Mutations in a minibinder against the pyridoxal 5'-phosphate synthase subunit PdxT

The target is PdxT from Peregrinibacteria bacterium, or possibly one domain of it: MSFRSPTTDNRSPCIGILALQGNVAEHRKALEDLHMTVREVRTPKDIEGVFALVIPGGESTVMMKLMQESGLDEAIVRRVPEGLPVLATCAGAIILSDTHLKLMDISVDRNAYGSQVDSFEAVLSVEGKDMKVTFIRAPKITRTGYGVEVLARHDGNPVIVRQNSVIATTCHPEMRGETLLHAMLLENLNT

The starting design is a 63-residue minibinder: MKFDEIYEKIFLEFLEEDDFDSAYYAFKWLLDENGLDYEDLGVDFDKLTKEEKIELYKKVFKV

The two are predicted to dock like this:
């Protein structure tokens, strides 16, 4: 049961997707392809009872302001140290970083390519498996702390990292129909 | 507070703070949620004054 936890009431675990900005549908599809029930999270009440959280991309300043106004920042900062597994993509990696929520020991440069970076596609090797990704004005991870594992690099830069039950990527596998990182997220549901 | 009300609040706060880049993205989300985008409005948001940005919001979302 590497990506599913049985429950005593015969319901699948509920996985939250932070639905403040884009890419919710793509993450939902990835999780539903893995047979998970999905809840869109917009307020602290919505995070109650979720077994893991996905933080999609967007614009990090807007995302942080929305989280602060709704109280989601405090709810997430409380739940993640308690063991809530997280998968964050693109701007979601900035949210986890040492300049924002401080939930992963990484530094992230949101302006690494300036204002006019074209999107591009790549194939990454993650734990011996190929994964198709799209980079769209992607931030750069410029520093990883002692407890951070680098799962993939592109052109020498870390692009997928893990610390405890938290996984961050600067790219978008969900836009390519990939489920590998979502499956790895679900492996952290230790029930 | 309802989700749409939070977005309106932060959009207006970004404008008041002269954070026009963040205001752009907050308004973009409001447009997307209503099936619109900036092309549908026929405006260059960056060329509008703060007052014109507020009036654009009112025109699109208020009666």
């Amino acid at each position: 049961m590497s990506f599913r936890s049985p429950t005593t009431d015969n319901r699948s675990p509920c996985i939250g997707i932070l639905a403040l900005q884009g890419n919710v549908a793509e993450h939902r599809k990835a999780l539903e392809d893995l047979h998970m029930t999905v809840r869109e999270v917009r307020t602290p009440k919505d995070i109650e009872g979720v077994f893991a959280l996905v933080i999609p991309g967007g614009e990090s300043t807007v995302m942080m302001k929305l989280m602060q106004e709704s109280g989601l920042d405090e709810a997430i900062v409380r739940r993640v140290p308690e063991g809530l597994p997280v998968l964050a993509t693109c701007a979601g990696a900035i949210i986890l970083s040492d300049t924002h929520l401080k939930l992963m020991d990484i530094s992230v440069d949101r302006n690494a390519y300036g204002s006019q970076v074209d999107s591009f596609e790549a194939v990454l090797s993650v734990e011996g498996k190929d994964m198709k990704v799209t980079f769209i004005r992607a931030p750069k991870i410029t520093r990883t702390g002692y407890g951070v594992e680098v799962l993939a690099r592109h052109d020498g830069n870390p692009v997928i990292v893990r610390q405890n039950s938290v996984i961050a990527t600067t790219c978008h596998p969900e836009m390519r129909g990939e489920t590998l990182l979502h499956a790895m997220l679900l492996e952290n549901l230790n029930t | 507070m309802k989700f749409d009300e939070i977005y309106e609040k932060i959009f207006l706060e970004f404008l008041e703070e002269d954070d026009f880049d963040s205001a752009y993205y907050a308004f973009k989300w409001l447009l997307d949620e209503n099936g619109l985008d900036y092309e549908d409005l026929g405006v260059d948001f960056d060329k509008l004054t703060k007052e014109e940005k507020i009036e654009l919001y009112k025109k699109v979302f208020k009666v």

All structures and effects on binding described here come from computation, and none has been measured.

Step 1. Lys9Gln + Phe14Leu + Ser22Leu makes the binder less likely to bind, by the model, so the starting design remains the baseline. In its first helix, Lys9 forms a salt bridge with the target's Glu69, and Phe14 rests against the target's Thr61, Val62 and Lys65. Ser22, in the binder's second helix, only grazes target residues Glu59, Thr61 and Val62. The variant gives up a charge pair and an aromatic ring while adding bulk at position 22. It cannot be placed reliably on the target, and the loss cannot be assigned to any one mutation.

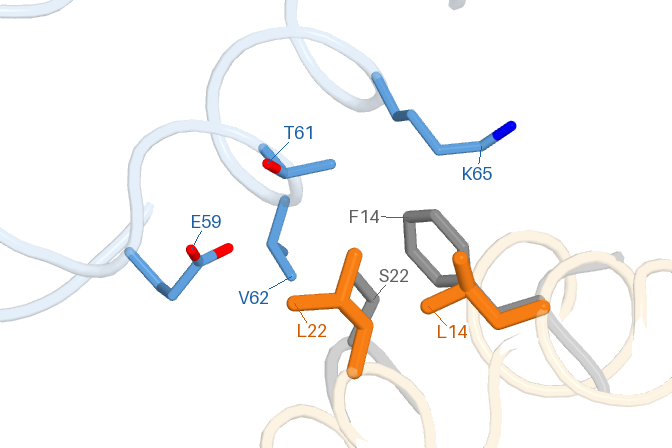
Phe14Leu and Ser22Leu near the target's Glu59, Thr61, Val62 and Lys65, with old side chains in gray, new ones in orange and target residues in blue. Each close-up shows one of several predicted models, with close polar atoms joined by dashes; the discussion ignores those that don't recur across predictions.

Step 2. Glu17Leu + Tyr25Gln is predicted to be harmful and is dropped. In the baseline, the binder's Glu17 lies just within reach of the target's Lys65, and its Tyr25 leans on the target's Glu59. Leucine removes a negative charge near that lysine, and glutamine offers less surface than tyrosine. Either could matter, but the model finds no dependable arrangement of the complex to examine.

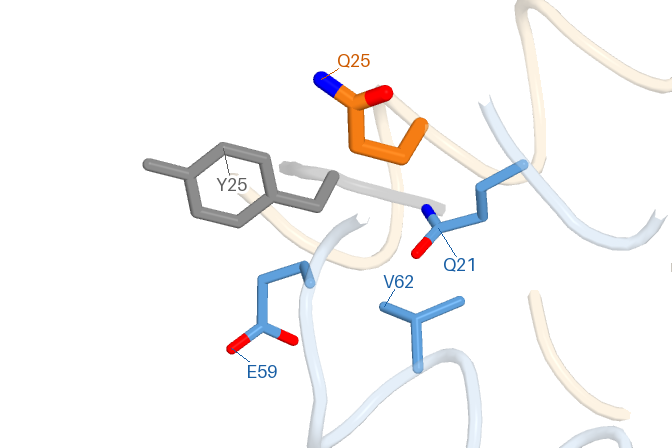
Tyr25Gln with the target's Gln21, Glu59 and Val62.

Step 3. Lys9Asn + Glu17Asp + Asp19Arg gives a predicted loss, leaving the baseline unchanged. Asparagine at binder position 9 cannot form the salt bridge to the target's Glu69. Aspartate at 17 has less reach toward the target's Lys65, and arginine reverses the charge of a binder loop residue that skims the target's Thr61. The charges may match less well, though the variant's position is too uncertain to confirm this.

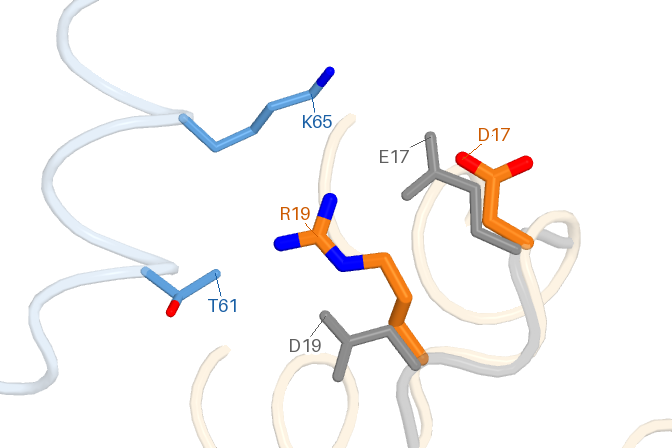
Asp19Arg and Glu17Asp, laid onto the earlier design's pose, near the target's Thr61 and Lys65.

Step 4. Ile10Val brings a large predicted gain and becomes the baseline. Isoleucine in the binder's first helix lies against the target's Lys65 and Leu66. Valine, one carbon smaller, keeps these contacts and also meets Glu69. Elsewhere, the binder's Tyr7 gains a hydrogen bond to the target's Gln21, its Trp29 gains one to the backbone of Gln21, and its Ala26 comes against the target's Val62. The smaller side chain probably lets both binder helices settle more snugly.

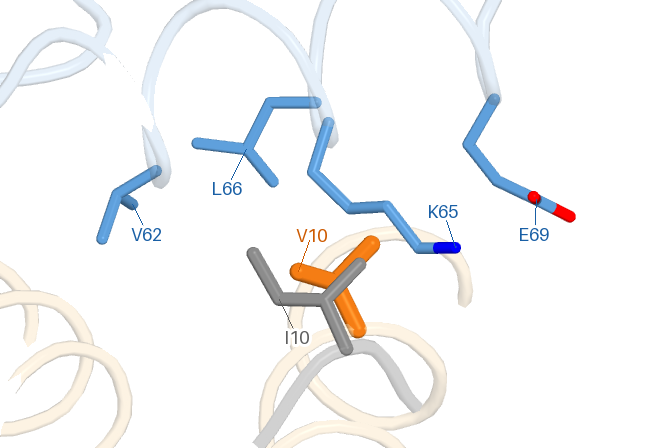
Ile10Val with the target's Val62, Lys65, Leu66 and Glu69.

Step 5. Phe14Ala + Asp19Phe is predicted to be very harmful and is discarded. Alanine strips away the binder ring that covers the target's Thr61, Val62 and Lys65, while the loop at binder position 19 trades an acid for a bulky hydrophobe. Lost nonpolar cover is a plausible cause, but the mutations come together and yield no trustworthy model of the complex.

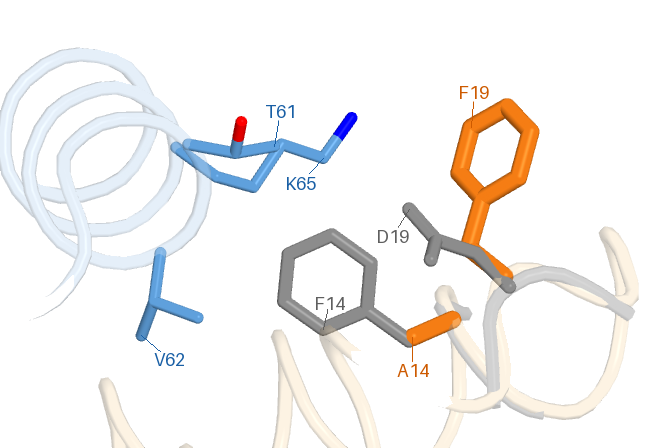
Phe14Ala and Asp19Phe, laid onto the earlier design's pose, with the target's Thr61, Val62 and Lys65.

Step 6. With Lys9Arg the design is less likely to bind, by the model, and lysine stays. Arginine at this binder position lies against the target's Glu69 and forms a salt bridge with it, just as lysine does. The contacts do not explain the difference.

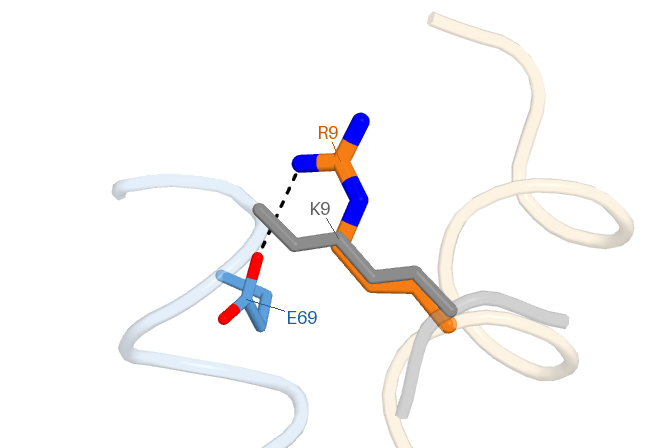
Lys9Arg beside the target's Glu69.

Step 7. Tyr7Trp + Val10Ala causes a large predicted loss and is not kept. The binder's Tyr7 hydrogen-bonds to the target's Gln21 and presses on Leu66, which Val10 also touches. Tryptophan is larger and lacks the hydroxyl, while alanine offers less surface to the target helix. Both mutations thus alter the packing around Leu66, and with no clear placement for the variant, their effects cannot be separated.

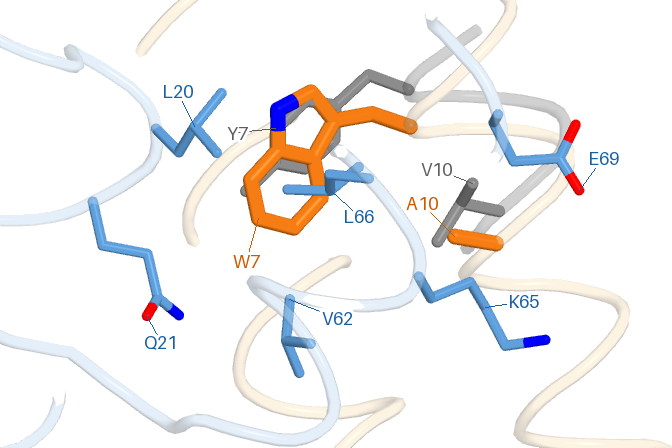
Tyr7Trp and Val10Ala with the target's Leu20, Gln21, Val62, Lys65, Leu66 and Glu69.

Step 8. For Phe14Lys the predicted loss is large, and the baseline stands. The binder's ring had covered the target's Thr61, Val62 and Lys65, and without it the model cannot settle on a bound arrangement. Lysine would put a positive charge beside Lys65 and over the nonpolar Val62, so repulsion and the cost of burying a charge are likely reasons.

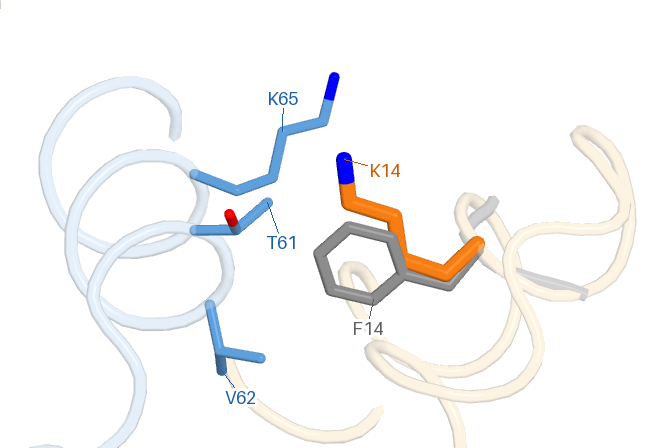
Phe14Lys, laid onto the earlier design's pose, with the target's Thr61, Val62 and Lys65.

Step 9. Phe14Leu + Ala26Leu is predicted to be helpful, and both mutations enter the baseline. The binder's Leu14 keeps contact with the target's Lys65 but leaves Thr61 and Val62, while the enlarged side chain at 26 bears on Val62 from the second helix. Binder residues Ile6 and Tyr7 gain contact with the target's Leu66 and Leu20, respectively, and the binder's Ser22 hydrogen-bonds to Glu59. In exchange, the binder's Phe3 leaves the target's Leu20 and Arg42, and Ile6 leaves Ser70. Shrinking one side chain may make room for the other, so the credit goes to the pair. Leucine at 14, also present in step 1, is evidently acceptable in this setting.

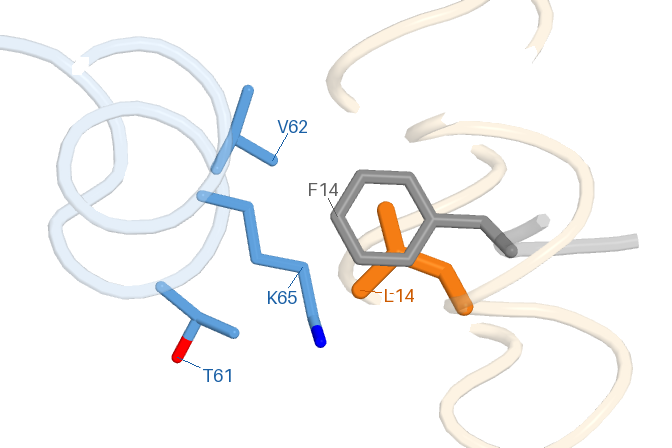
Phe14Leu with the target's Thr61, Val62 and Lys65.

Step 10. Glu13Gly is predicted to be harmless but no improvement, and is not adopted. The binder's glutamate forms a salt bridge with the target's Lys65 while sitting near the like-charged Glu69. Glycine removes both the attraction and the repulsion, which may roughly cancel. The binder's Ile6 also shifts from the target's Leu66 to Ser70.

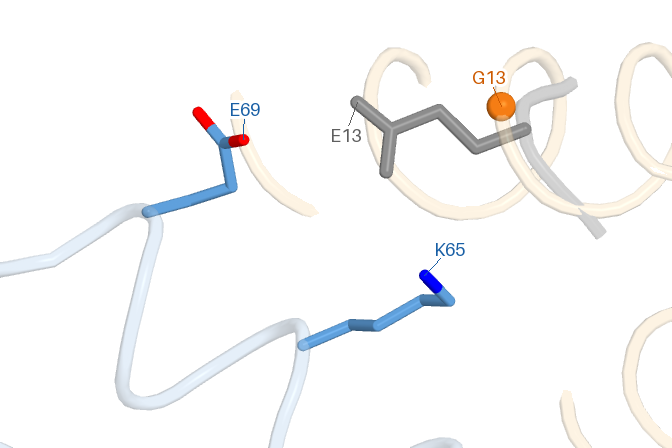
Glu13Gly near the target's Lys65 and Glu69.

Step 11. Phe3Met makes the design more likely to bind, by the model, and is carried forward. Near the start of the binder's first helix, Phe3 no longer has a steady partner. Methionine recovers the contacts with the target's Leu20 and Arg42, perhaps because a flexible chain can reach where a rigid ring cannot. Here too, the binder's Ile6 exchanges the target's Leu66 for Ser70.

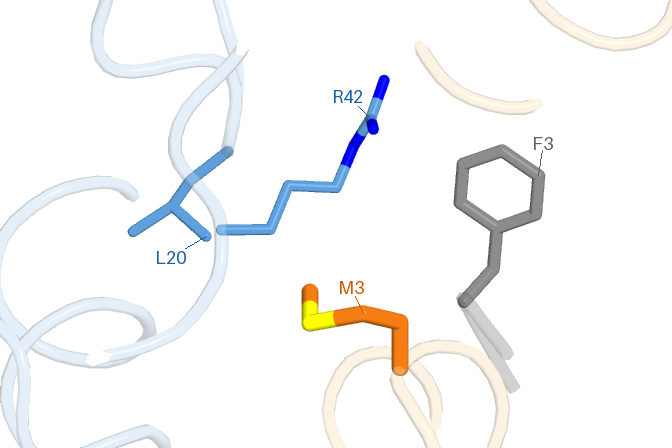
Phe3Met with the target's Leu20 and Arg42.

Step 12. Leu15Ile leaves predicted binding about the same, so leucine is retained. Neither side chain makes lasting contact with the target from this position in the binder's first helix, which fits the lack of effect.

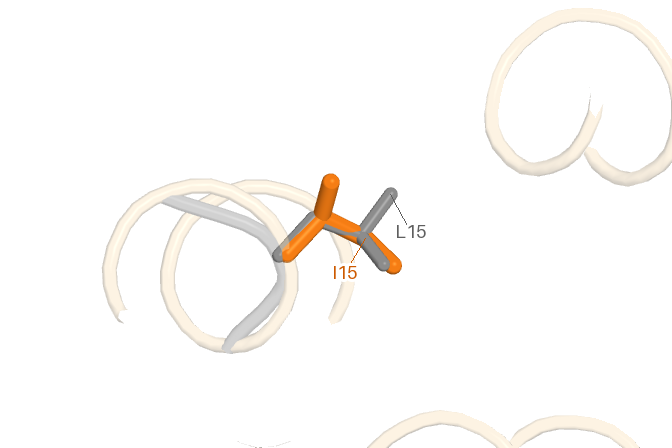
Leu15Ile, with no target residue close enough to be drawn.

Step 13. Glu13Ser + Asp19Asn + Tyr25Glu yields a predicted gain and forms the new baseline. By now the binder's Glu13 shows no steady salt bridge but remains near the target's Glu69. Serine removes that repulsion and hydrogen-bonds to the target's Lys65. The binder's Asn19 brushes the target's Thr61 as aspartate did, and its Glu25 lies against the target's Glu59 as tyrosine did, despite their like charges. Serine offers the clearest explanation, although none of these mutations is tested alone.

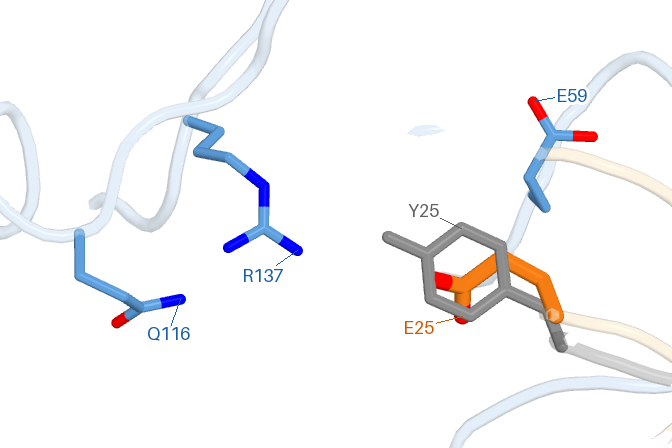
Tyr25Glu with the target's Glu59, Gln116 and Arg137.

Step 14. Leu14Val produces no clear predicted gain or loss and is set aside. Valine still touches the target's Lys65, though the binder's Met3 loses the target's Arg42 and its Val10 loses Glu69. With Leu26 in place, a smaller hydrophobe appears sufficient at position 14.

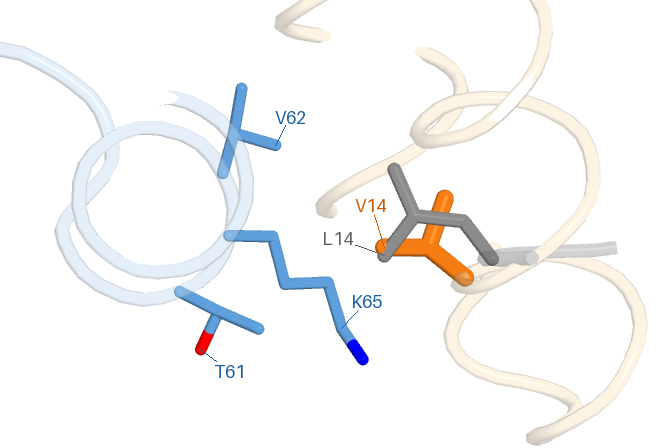
Leu14Val with the target's Thr61, Val62 and Lys65.

Step 15. Asn34Gln is predicted to be neutral, and the baseline keeps asparagine. The mutation lengthens an amide side chain in the binder's second helix, at a position that has no steady hold on the target before or after.

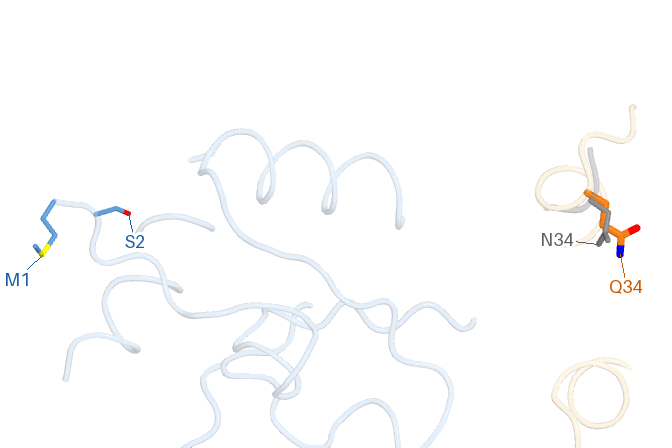
Asn34Gln with the target's Met1 and Ser2.

Step 16. With Asn19His + Leu30Tyr the design is about as likely to bind, by the model, and neither mutation is taken up. Histidine in the binder's loop grazes the target's Lys65 as well as Thr61, while binder position 30 has no stable target contact with either side chain. Such marginal contacts seem to add little.

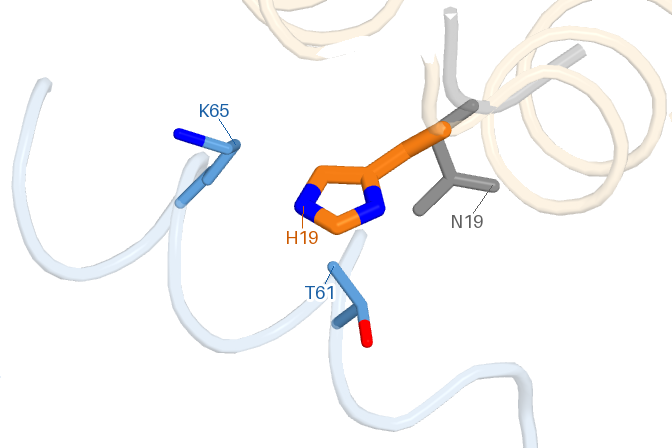
Asn19His near the target's Thr61 and Lys65.

Step 17. Val10Leu makes the design far less likely to bind, by the model, so valine stays. Leucine keeps the target's Lys65 and Leu66 and reaches Val62, but loses Glu69. The binder's Ile6 also parts from the target's Glu69 and Ser70, and its Tyr7 no longer lies against Leu20. As with isoleucine at the start, the extra carbon probably props the binder's helix away from its best fit.

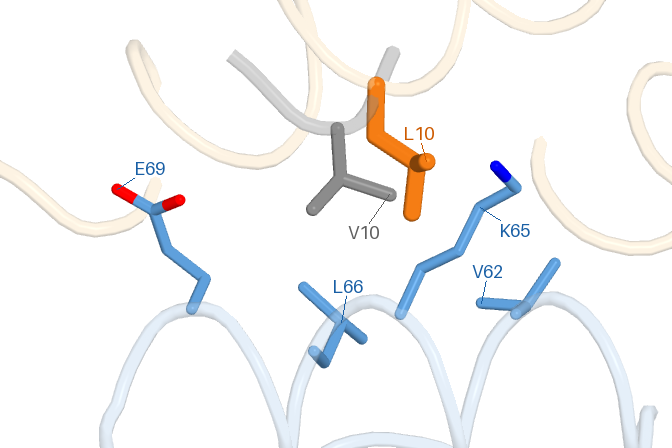
Val10Leu with the target's Val62, Lys65, Leu66 and Glu69.

Step 18. Asp4Leu + Trp29Thr results in a predicted loss and is rejected. Binder position 4 has no steady target contact in either form. The binder's Trp29 spreads over the target loop at Leu20, Gln21 and Gly22 and hydrogen-bonds to the backbone of Gly22. Threonine touches and hydrogen-bonds to Gln21 alone, and the binder's Ser22 gains contact with the target's Thr61. Losing the broad indole ring is the likelier cause, though it is not isolated.

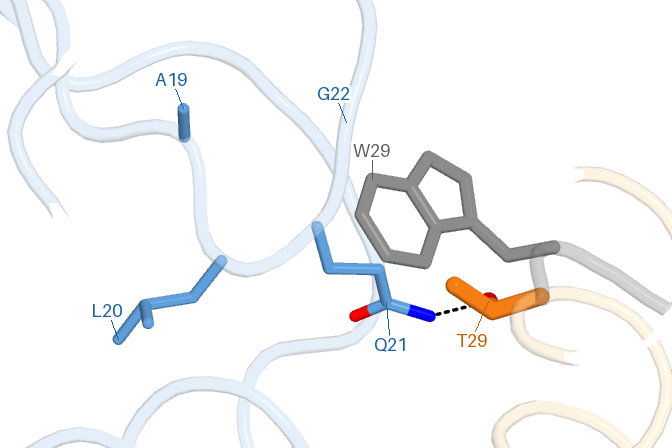
Trp29Thr with the target's Ala19, Leu20, Gln21 and Gly22.

The best design is the baseline reached in step 13, carrying Phe3Met + Ile10Val + Glu13Ser + Phe14Leu + Asp19Asn + Tyr25Glu + Ala26Leu. By the model, it is far more likely to bind than the starting design, and its interface is predicted with confidence.

Its sequence is: MKMDEIYEKVFLSLLEEDNFDSAYELFKWLLDENGLDYEDLGVDFDKLTKEEKIELYKKVFKV

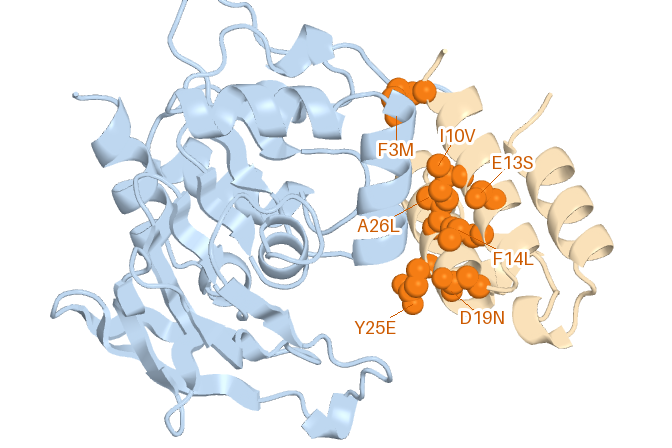
The final complex, with the target in pale blue, the binder in pale orange and the side chains that differ from the start as orange spheres.

Against the target helix that carries Val62, Lys65, Leu66 and Glu69, the predictions favor nonpolar side chains of carefully matched size. The binder's Val10 is the most size-sensitive position tested, with Ile6 alongside, leucine or valine at 14, and Leu26 on the target's Val62. Polar binder residues complete this patch: Lys9 pairs with the target's Glu69, Ser13 hydrogen-bonds to Lys65, and Glu17 forms a salt bridge with the same lysine.

On the target loop from Leu20 to Gly22, the favored design uses aromatic residues that both pack and hydrogen-bond to the backbone, namely Tyr7 and Trp29. Its flexible Met3 covers the target's Leu20 and Arg42, while its Ser22 and Glu25 meet the target's Glu59. The mutations tried at binder positions 15, 30 and 34 make little predicted difference.

The predictions argue against isoleucine or leucine at binder position 10, lysine at 14 and arginine at 9. With less certainty, because other mutations came with them, they also discourage alanine at 10 or 14, tryptophan at 7 and a small side chain in place of Trp29.